The target is a bacterial protein containing a GNAT acetyltransferase domain. Its binding site combines a helical surface, bearing hydrophobic and basic side chains, with neighbouring loops and strands.

Target sequence: MTVFQTQQYRESYAQVFGRGKRFHSVDVPGAQVWLQSRGIGAKRLEFWGQGIADCGGALIETPEAAPALWQEIERLAQNGQGTHLTQIEATSPLIFCGNEAGWTVSDAETCPVLTFPDTFDEYVKSLGKNMREQIKRYPKRLEKQFKVEYELAQTEAQLEVALSDLFRLHGKRWRARGQTGVLGLPSRQKFHRLVCQKFLEADFLRLWTLRCDGQAACVLLSYFWGGRYWFFIGGFEPDLMRWSVGTCLFARVFQHAIEEGASEFDFLRGAEEYKYRFGAVNRDYKTLSHFSPTPRGHLLRRRVALENAFIARLHEKFGAN

The starting design is a three-helix minibinder of 63 residues: MGFTPTDFDELFNDAYYKAKEGKITKEQAEQKMEDIFKKYHEPGIAPFVDFLFELYVKLLVKN

Co-folded model of the target and the binder:
């Protein structure tokens, strides 16, 4: 189970994107999953929030609870033309259940995951020579040039300022690539604001800003849940990127994460090179698919294939992020 | 992050169900879908967006 299956995340999704969808909370002894039924022309079953949430999955306390949960998934799947459950951790008992039921198991996007040692000093020592030097040197270089401030949003007022900066900086980066960027969409901004408000209340929000002479140079949006950090998205001032403001802020975020007892930092989807320089290692994910042998089931299968081809072309041209 | 297939599906889905709920006309929903395509068109996405547009418009015509 990931942060994307929390009640706060699910409620925010339903509020903003719930139109034309039916939501299902499935509970069996020792396991839970949250699903949605949607689709134009052909009804499909997917994870609650799928497509917006970076990861799917279920709460399974022990592997022995998975068969009963799977029976309920299959029962709900019979009401539609297909099921497409994406971005499941490869070790999930759901993958075994789906494979035994004759569903298609396919690869999904990997997530780079940084496992933390007990202290920040141990983390820095574990790095390659170049990154170790950068983490030590670049914050000092930045402080020589600017008045540097690191801020963690702790109030609604601070949250609103940091989100405004994030949306603006993320938009600048994507416009420089000739694109709008996903955070330029009003519905996405509304959704992420609502998630951040609920996560602030739950103490799951880790929204950091690095300021240089009062200017927001970098904003990183992470969630702290289940003893783990979940890095969603960042914004970077193009004019200040030559000062490595991203490296400076990530180093501060990692230090804070280790100090509050986080076991890992999940970069989520995207195999960008900088994540591996921080010491991340890929975590594997799978997708479960099953389509009715009916005309509408074939239509849904073809639609899903087009969606996947579209994503692959975007990643080829622009990267995952 | 860039647009995903889900982002286009969510935008078209919103317009479609607003028409089904009677909050806008079918003609207004179709125009909204055209405006989404024109505003966010990119060379690599046109075939997918055309597929979605045709699907949603076909279903709007269906009474």
């Amino acid at each position: 189970m990931t942060v994307f299956q929390t009640q706060q995340y699910r409620e925010s999704y339903a509020q903003v994107f719930g139109r034309g969808k039916r939501f299902h909370s499935v509970d069996v002894p020792g396991a839970q999953v949250w699903l949605q039924s949607r689709g134009i022309g052909a009804k499909r079953l997917e994870f609650w929030g799928q497509g917006i949430a970076d990861c799917g999955g279920a709460l399974i306390e022990t592997p022995e609870a998975a068969p009963a949960l799977w029976q309920e998934i299959e029962r709900l799947a019979q009401n539609g033309q297909g099921t497409h459950l994406t971005q499941i951790e490869a070790t999930s008992p759901l993958i075994f259940c789906g494979n035994e039921a004759g569903w298609t198991v396919s690869d999904a996007e990997t997530c780079p995951v940084l496992t933390f040692p007990d202290t920040f000093d141990e983390y820095v020592k574990s790095l390659g020579k170049n990154m170790r030097e950068q983490i030590k040197r670049y914050p000092k270089r930045l402080e020589k040039q600017f008045k540097v401030e690191y801020e963690l949003a702790q109030t609604e007022a601070q949250l609103e300022v940091a989100l405004s900066d994030l949306f603006r900086l993320h938009g600048k980066r994507w416009r420089a690539r000739g694109q709008t960027g996903v955070l330029g969409l009003p519905s996405r901004q509304k959704f992420h604001r609502l998630v951040c408000q609920k996560f602030l209340e739950a103490d799951f929000l880790r929204l950091w800003t690095l300021r240089c002479d009062g200017q927001a140079a970098c904003v990183l949006l992470s969630y702290f849940w289940g003893g783990r950090y979940w890095f969603f998205i960042g914004g970077f001032e193009p004019d200040l990127m030559r000062w490595s403001v991203g490296t400076c802020l990530f180093a501060r975020v990692f230090q804070h994460a280790i100090e509050e007892g986080a076991s890992e930092f999940d970069f989520l989807r995207g195999a960008e090179e900088y994540k591996y320089r921080f010491g991340a290692v890929n975590r594997d994910y799978k997708t479960l698919s099953h389509f009715s042998p009916t005309p509408r089931g074939h239509l849904l299968r073809r639609r899903v294939a087009l969606e996947n081809a579209f994503i692959a072309r975007l990643h080829e041209k622009f990267g995952a992020n | 992050m860039g647009f995903t297939p889900t982002d286009f599906d969510e935008l078209f889905n919103d317009a479609y169900y607003k028409a089904k709920e009677g909050k806008i006309t079918k003609e207004q929903a179709e125009q909204k879908m055209e405006d989404i395509f024109k505003k966010y068109h990119e060379p690599g996405i046109a075939p997918f967006v055309d597929f979605l547009f045709e699907l949603y418009v076909k279903l709007l015509v269906k009474n």

All structures and effects described here are predictions from a structural model, plausible but not checked by experiment. Each substitution is made in the working design, the best binder so far, and is judged against it.

The first design carries D14L, in the binder's first helix, where Asp14 forms a salt bridge with Arg19 in a target loop. Predicted binding is far weaker, and the starting design is retained. The variant cannot be placed reliably on the target, so its contacts are unknown. Leucine has no charge to offer the arginine, and loss of the ion pair is the likely cause.

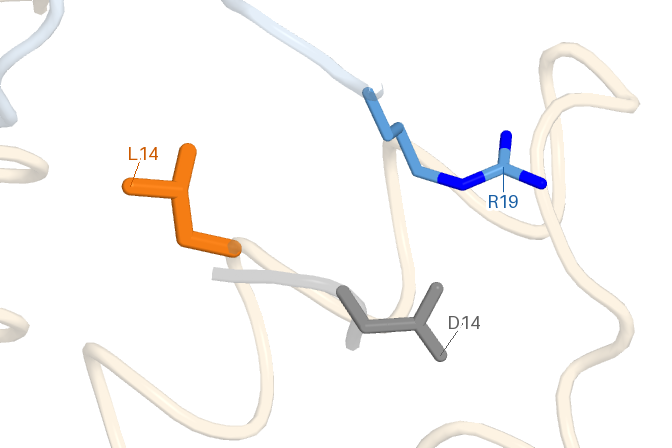
D14L laid onto the working design's pose beside target Arg19, with the old side chain gray, the new one orange and the target residue blue. Dashes in these pictures mark polar contacts in a single prediction; only those that persist from model to model count as bonds in the text.

F37N replaces a second-helix phenylalanine that has no steady contact with the target. This variant comes out ahead in the prediction and becomes the working design. Asn37 also stays clear of the target, and binder Met1 stops packing against target Val182, so the contacts do not explain the gain.

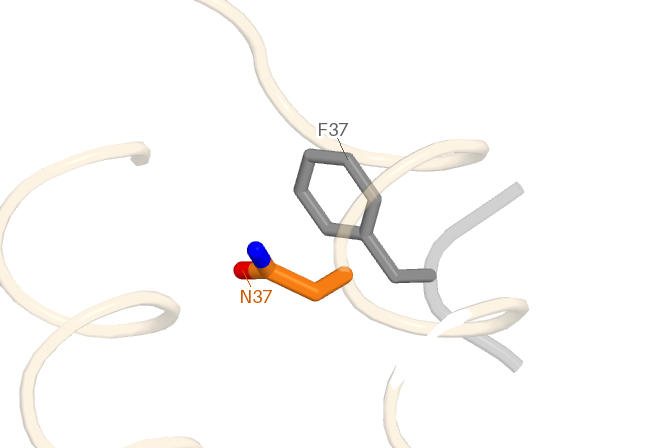
F37N, with no target residue near enough to be drawn.

G2P alters the binder's N-terminal loop, where Gly2 only grazes target Trp174, Gln179 and Val182. Predicted binding is essentially unchanged, and glycine stays. The proline rests against target Trp174 and Leu314, while binder Met1 and Phe3 gain contact with Val182, but the added packing brings no evident advantage.

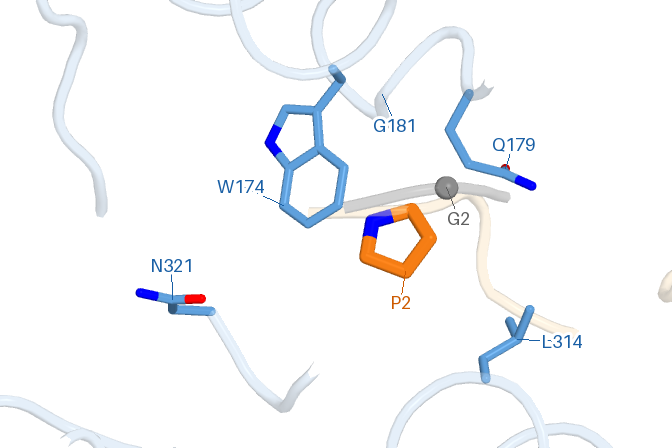
G2P among target Trp174, Gln179, Gly181 and Leu314.

In the first helix, D9L replaces an aspartate that forms salt bridges with target Arg38 and Arg303. The modelled interface deteriorates, so Asp9 is kept. Leucine merely brushes target Arg38, Arg44 and Glu307. Binder Phe51 also loses contact with target Leu299 and Arg303, as does binder Leu55 with target Ile40. A carboxylate between the arginines probably helps seat the binder, including its third helix.

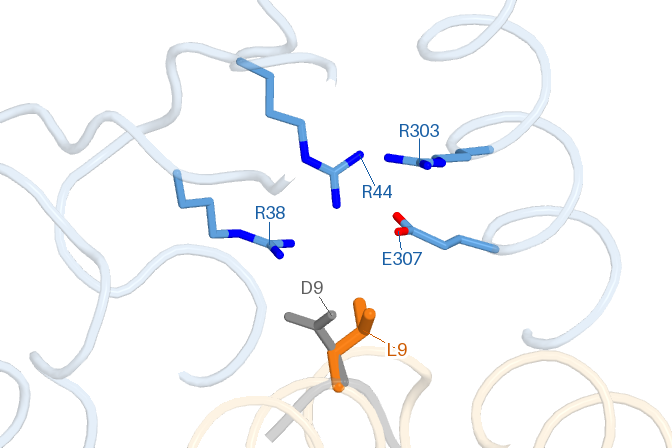
D9L with target Arg38, Arg44, Arg303 and Glu307.

F3I changes an N-terminal loop residue that lies against target Thr180 and Leu185. The substitution is predicted to stabilize the complex and joins F37N in the working design. Ile3 keeps the same partners. Elsewhere, binder Met1 regains its packing with target Val182, binder Tyr40 meets target Thr180, and binder Glu42 hydrogen-bonds to target Gln179. The smaller side chain may let the binder settle closer to this target loop.

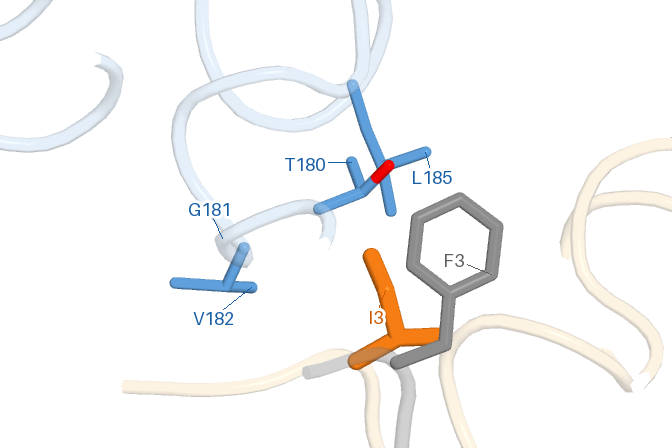
F3I beside target Thr180, Gly181, Val182 and Leu185.

Y17M exchanges a first-helix tyrosine that touches target Arg19, Gly20 and Ile40. The design comes out level in the prediction and is not carried forward. Methionine keeps Arg19 and Gly20 but loses Ile40, and a salt bridge between binder Glu10 and target Arg38 disappears. The aromatic ring and its hydroxyl appear dispensable here.

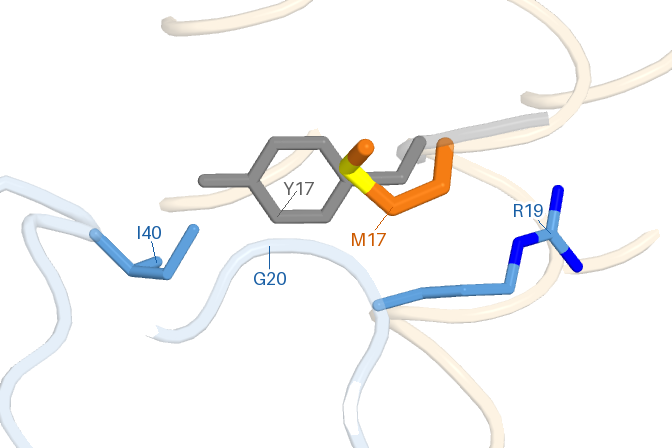
Y17M with target Arg19, Gly20 and Ile40.

In the same helix, F8I replaces a phenylalanine that rests on target Phe310. Predicted binding is stronger, and the working design now carries F8I as well. Ile8 still meets Phe310, while binder Glu10, Tyr17 and Tyr40 lose their contacts with target Arg38, Ile40 and Thr180, respectively. A compact aliphatic group may fit beside the target's ring more easily, although the contacts alone do not account for the improvement.

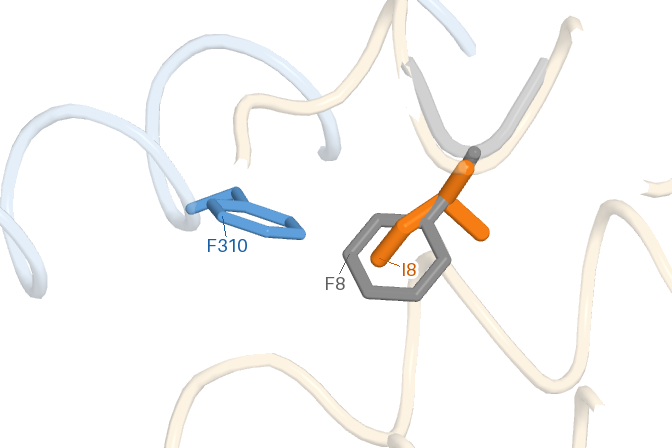
F8I next to target Phe310.

V61F lies near the end of the third helix, where Val61 has no consistent partner on the target. The modelled interface is neither better nor worse, and valine remains. Phe61 does not engage the target either, so its larger hydrophobic surface presumably goes unused.

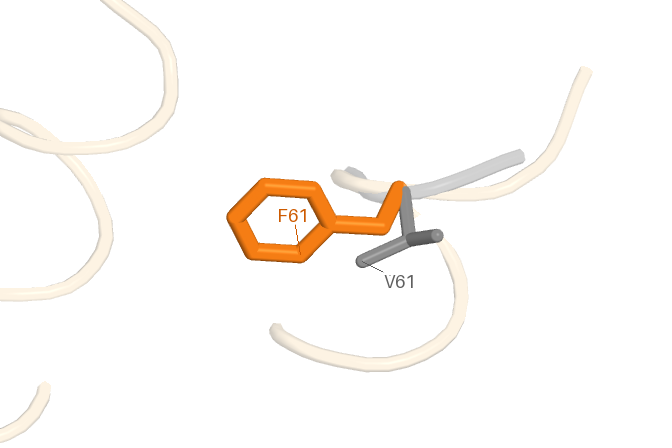
V61F, with no target residue within drawing distance.

F51R changes a third-helix residue that lies across target Leu299, Arg302, Arg303 and Leu306. This design comes out behind in the prediction and is set aside. Arg51 retains only a glancing contact with Leu299. The phenyl ring probably suits the leucines and the aliphatic stems of the arginines, whereas the new side chain brings positive charge to an already basic patch.

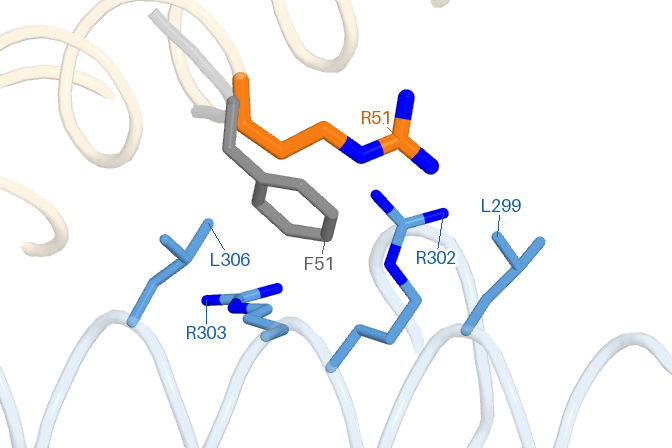
F51R with target Leu299, Arg302, Arg303 and Leu306.

Near the start of the third helix, P47V replaces a proline that lightly touches target Leu306. Predicted binding holds steady, so Pro47 stays. Valine packs more fully against Leu306, and binder Tyr17 regains target Ile40, but binder Lys18 comes close to the like-charged target Arg19. These effects may cancel, or each may simply be small.

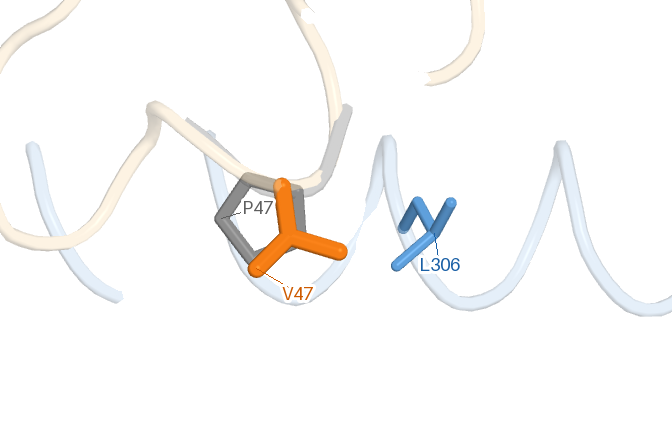
P47V beside target Leu306.

D14W places tryptophan at the first-helix position where aspartate pairs with target Arg19. The substitution is predicted to destabilize the complex severely, and it is discarded. No dependable binding pose emerges. Leucine and tryptophan differ greatly in size yet fare alike, which suggests that the missing carboxylate matters more than the shape of its hydrophobic replacement.

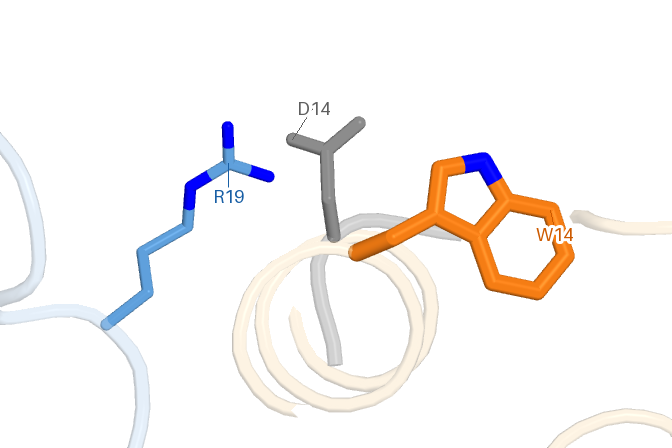
D14W laid onto the working design's pose beside target Arg19.

L59M alters a third-helix leucine in contact with target Ile40. The prediction shows no real difference, and leucine is kept. Methionine reaches target Gly41 as well as Ile40, and the salt bridge from binder Glu10 to target Arg38 returns. Either nonpolar side chain seems adequate for covering this loop.

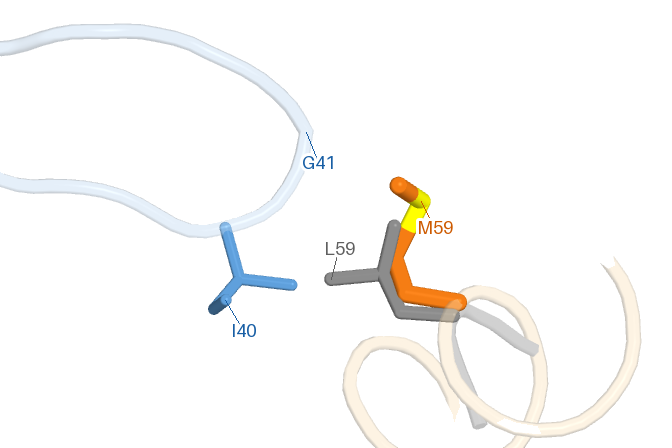
L59M with target Ile40 and Gly41.

K39E reverses the charge of a second-helix residue that skims target Thr180. Predicted binding is about the same, leaving the working design as it is. Glutamate touches Thr180 just as lightly. With no charged partner on the target, the sign of this side chain probably matters little.

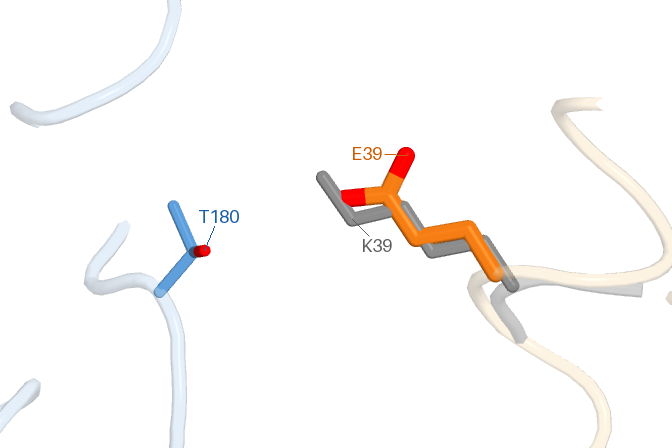
K39E near target Thr180.

I45Y falls in the loop before the binder's third helix, where Ile45 sits against target Phe310 and Arg313. The variant draws level in the prediction, and isoleucine remains. Tyrosine preserves these contacts and extends to target Leu314. As with G2P, reaching Leu314 brings no apparent benefit.

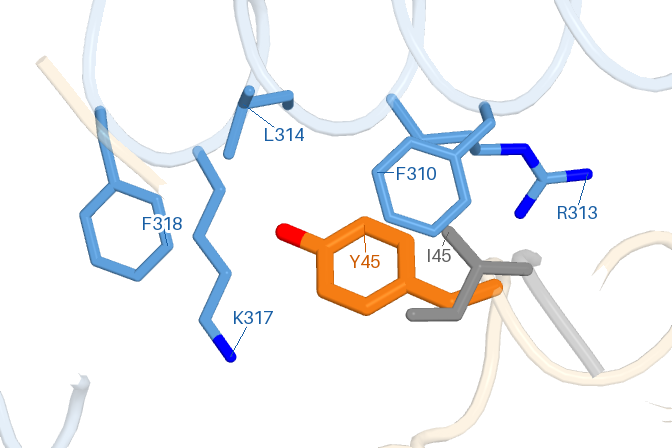
I45Y among target Phe310, Arg313, Leu314, Lys317 and Phe318.

The best design overall combines F3I, F8I and F37N. It comes out far ahead of the starting design in the prediction, and its interface is modelled with confidence.

Final sequence: MGITPTDIDELFNDAYYKAKEGKITKEQAEQKMEDINKKYHEPGIAPFVDFLFELYVKLLVKN

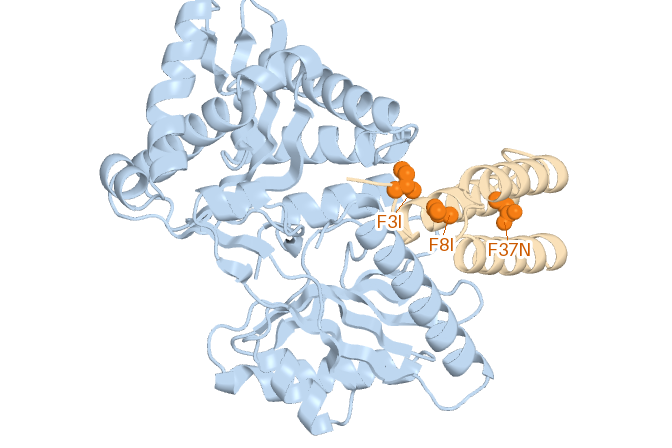
The final complex, with the target pale blue, the binder pale orange and the side chains changed by F3I, F8I and F37N as orange spheres.

For this target, the predictions favor a binder that presents acidic side chains to the basic residues of the site. Binder Asp14, paired with target Arg19, is the most sensitive position tested, followed by Asp9 between target Arg38 and Arg303. Binder Asp7, Glu10, Glu21 and Glu42 also form modelled salt bridges, though no substitution tests them.

The predictions also favor well-fitted nonpolar packing. Binder Phe51 suits the target helix around Leu299 and Leu306, while isoleucine is preferred to phenylalanine at binder position 3, against target Thr180 and Leu185, and at position 8, against target Phe310. Away from the interface, asparagine is preferred to phenylalanine at binder position 37. Binder positions 2, 17, 39, 45, 47, 59 and 61 tolerate the alternatives tried, and extra contact there does not by itself strengthen predicted binding. The changes to avoid are hydrophobic replacements for the binder's Asp9 or Asp14 and a positive charge in place of its Phe51.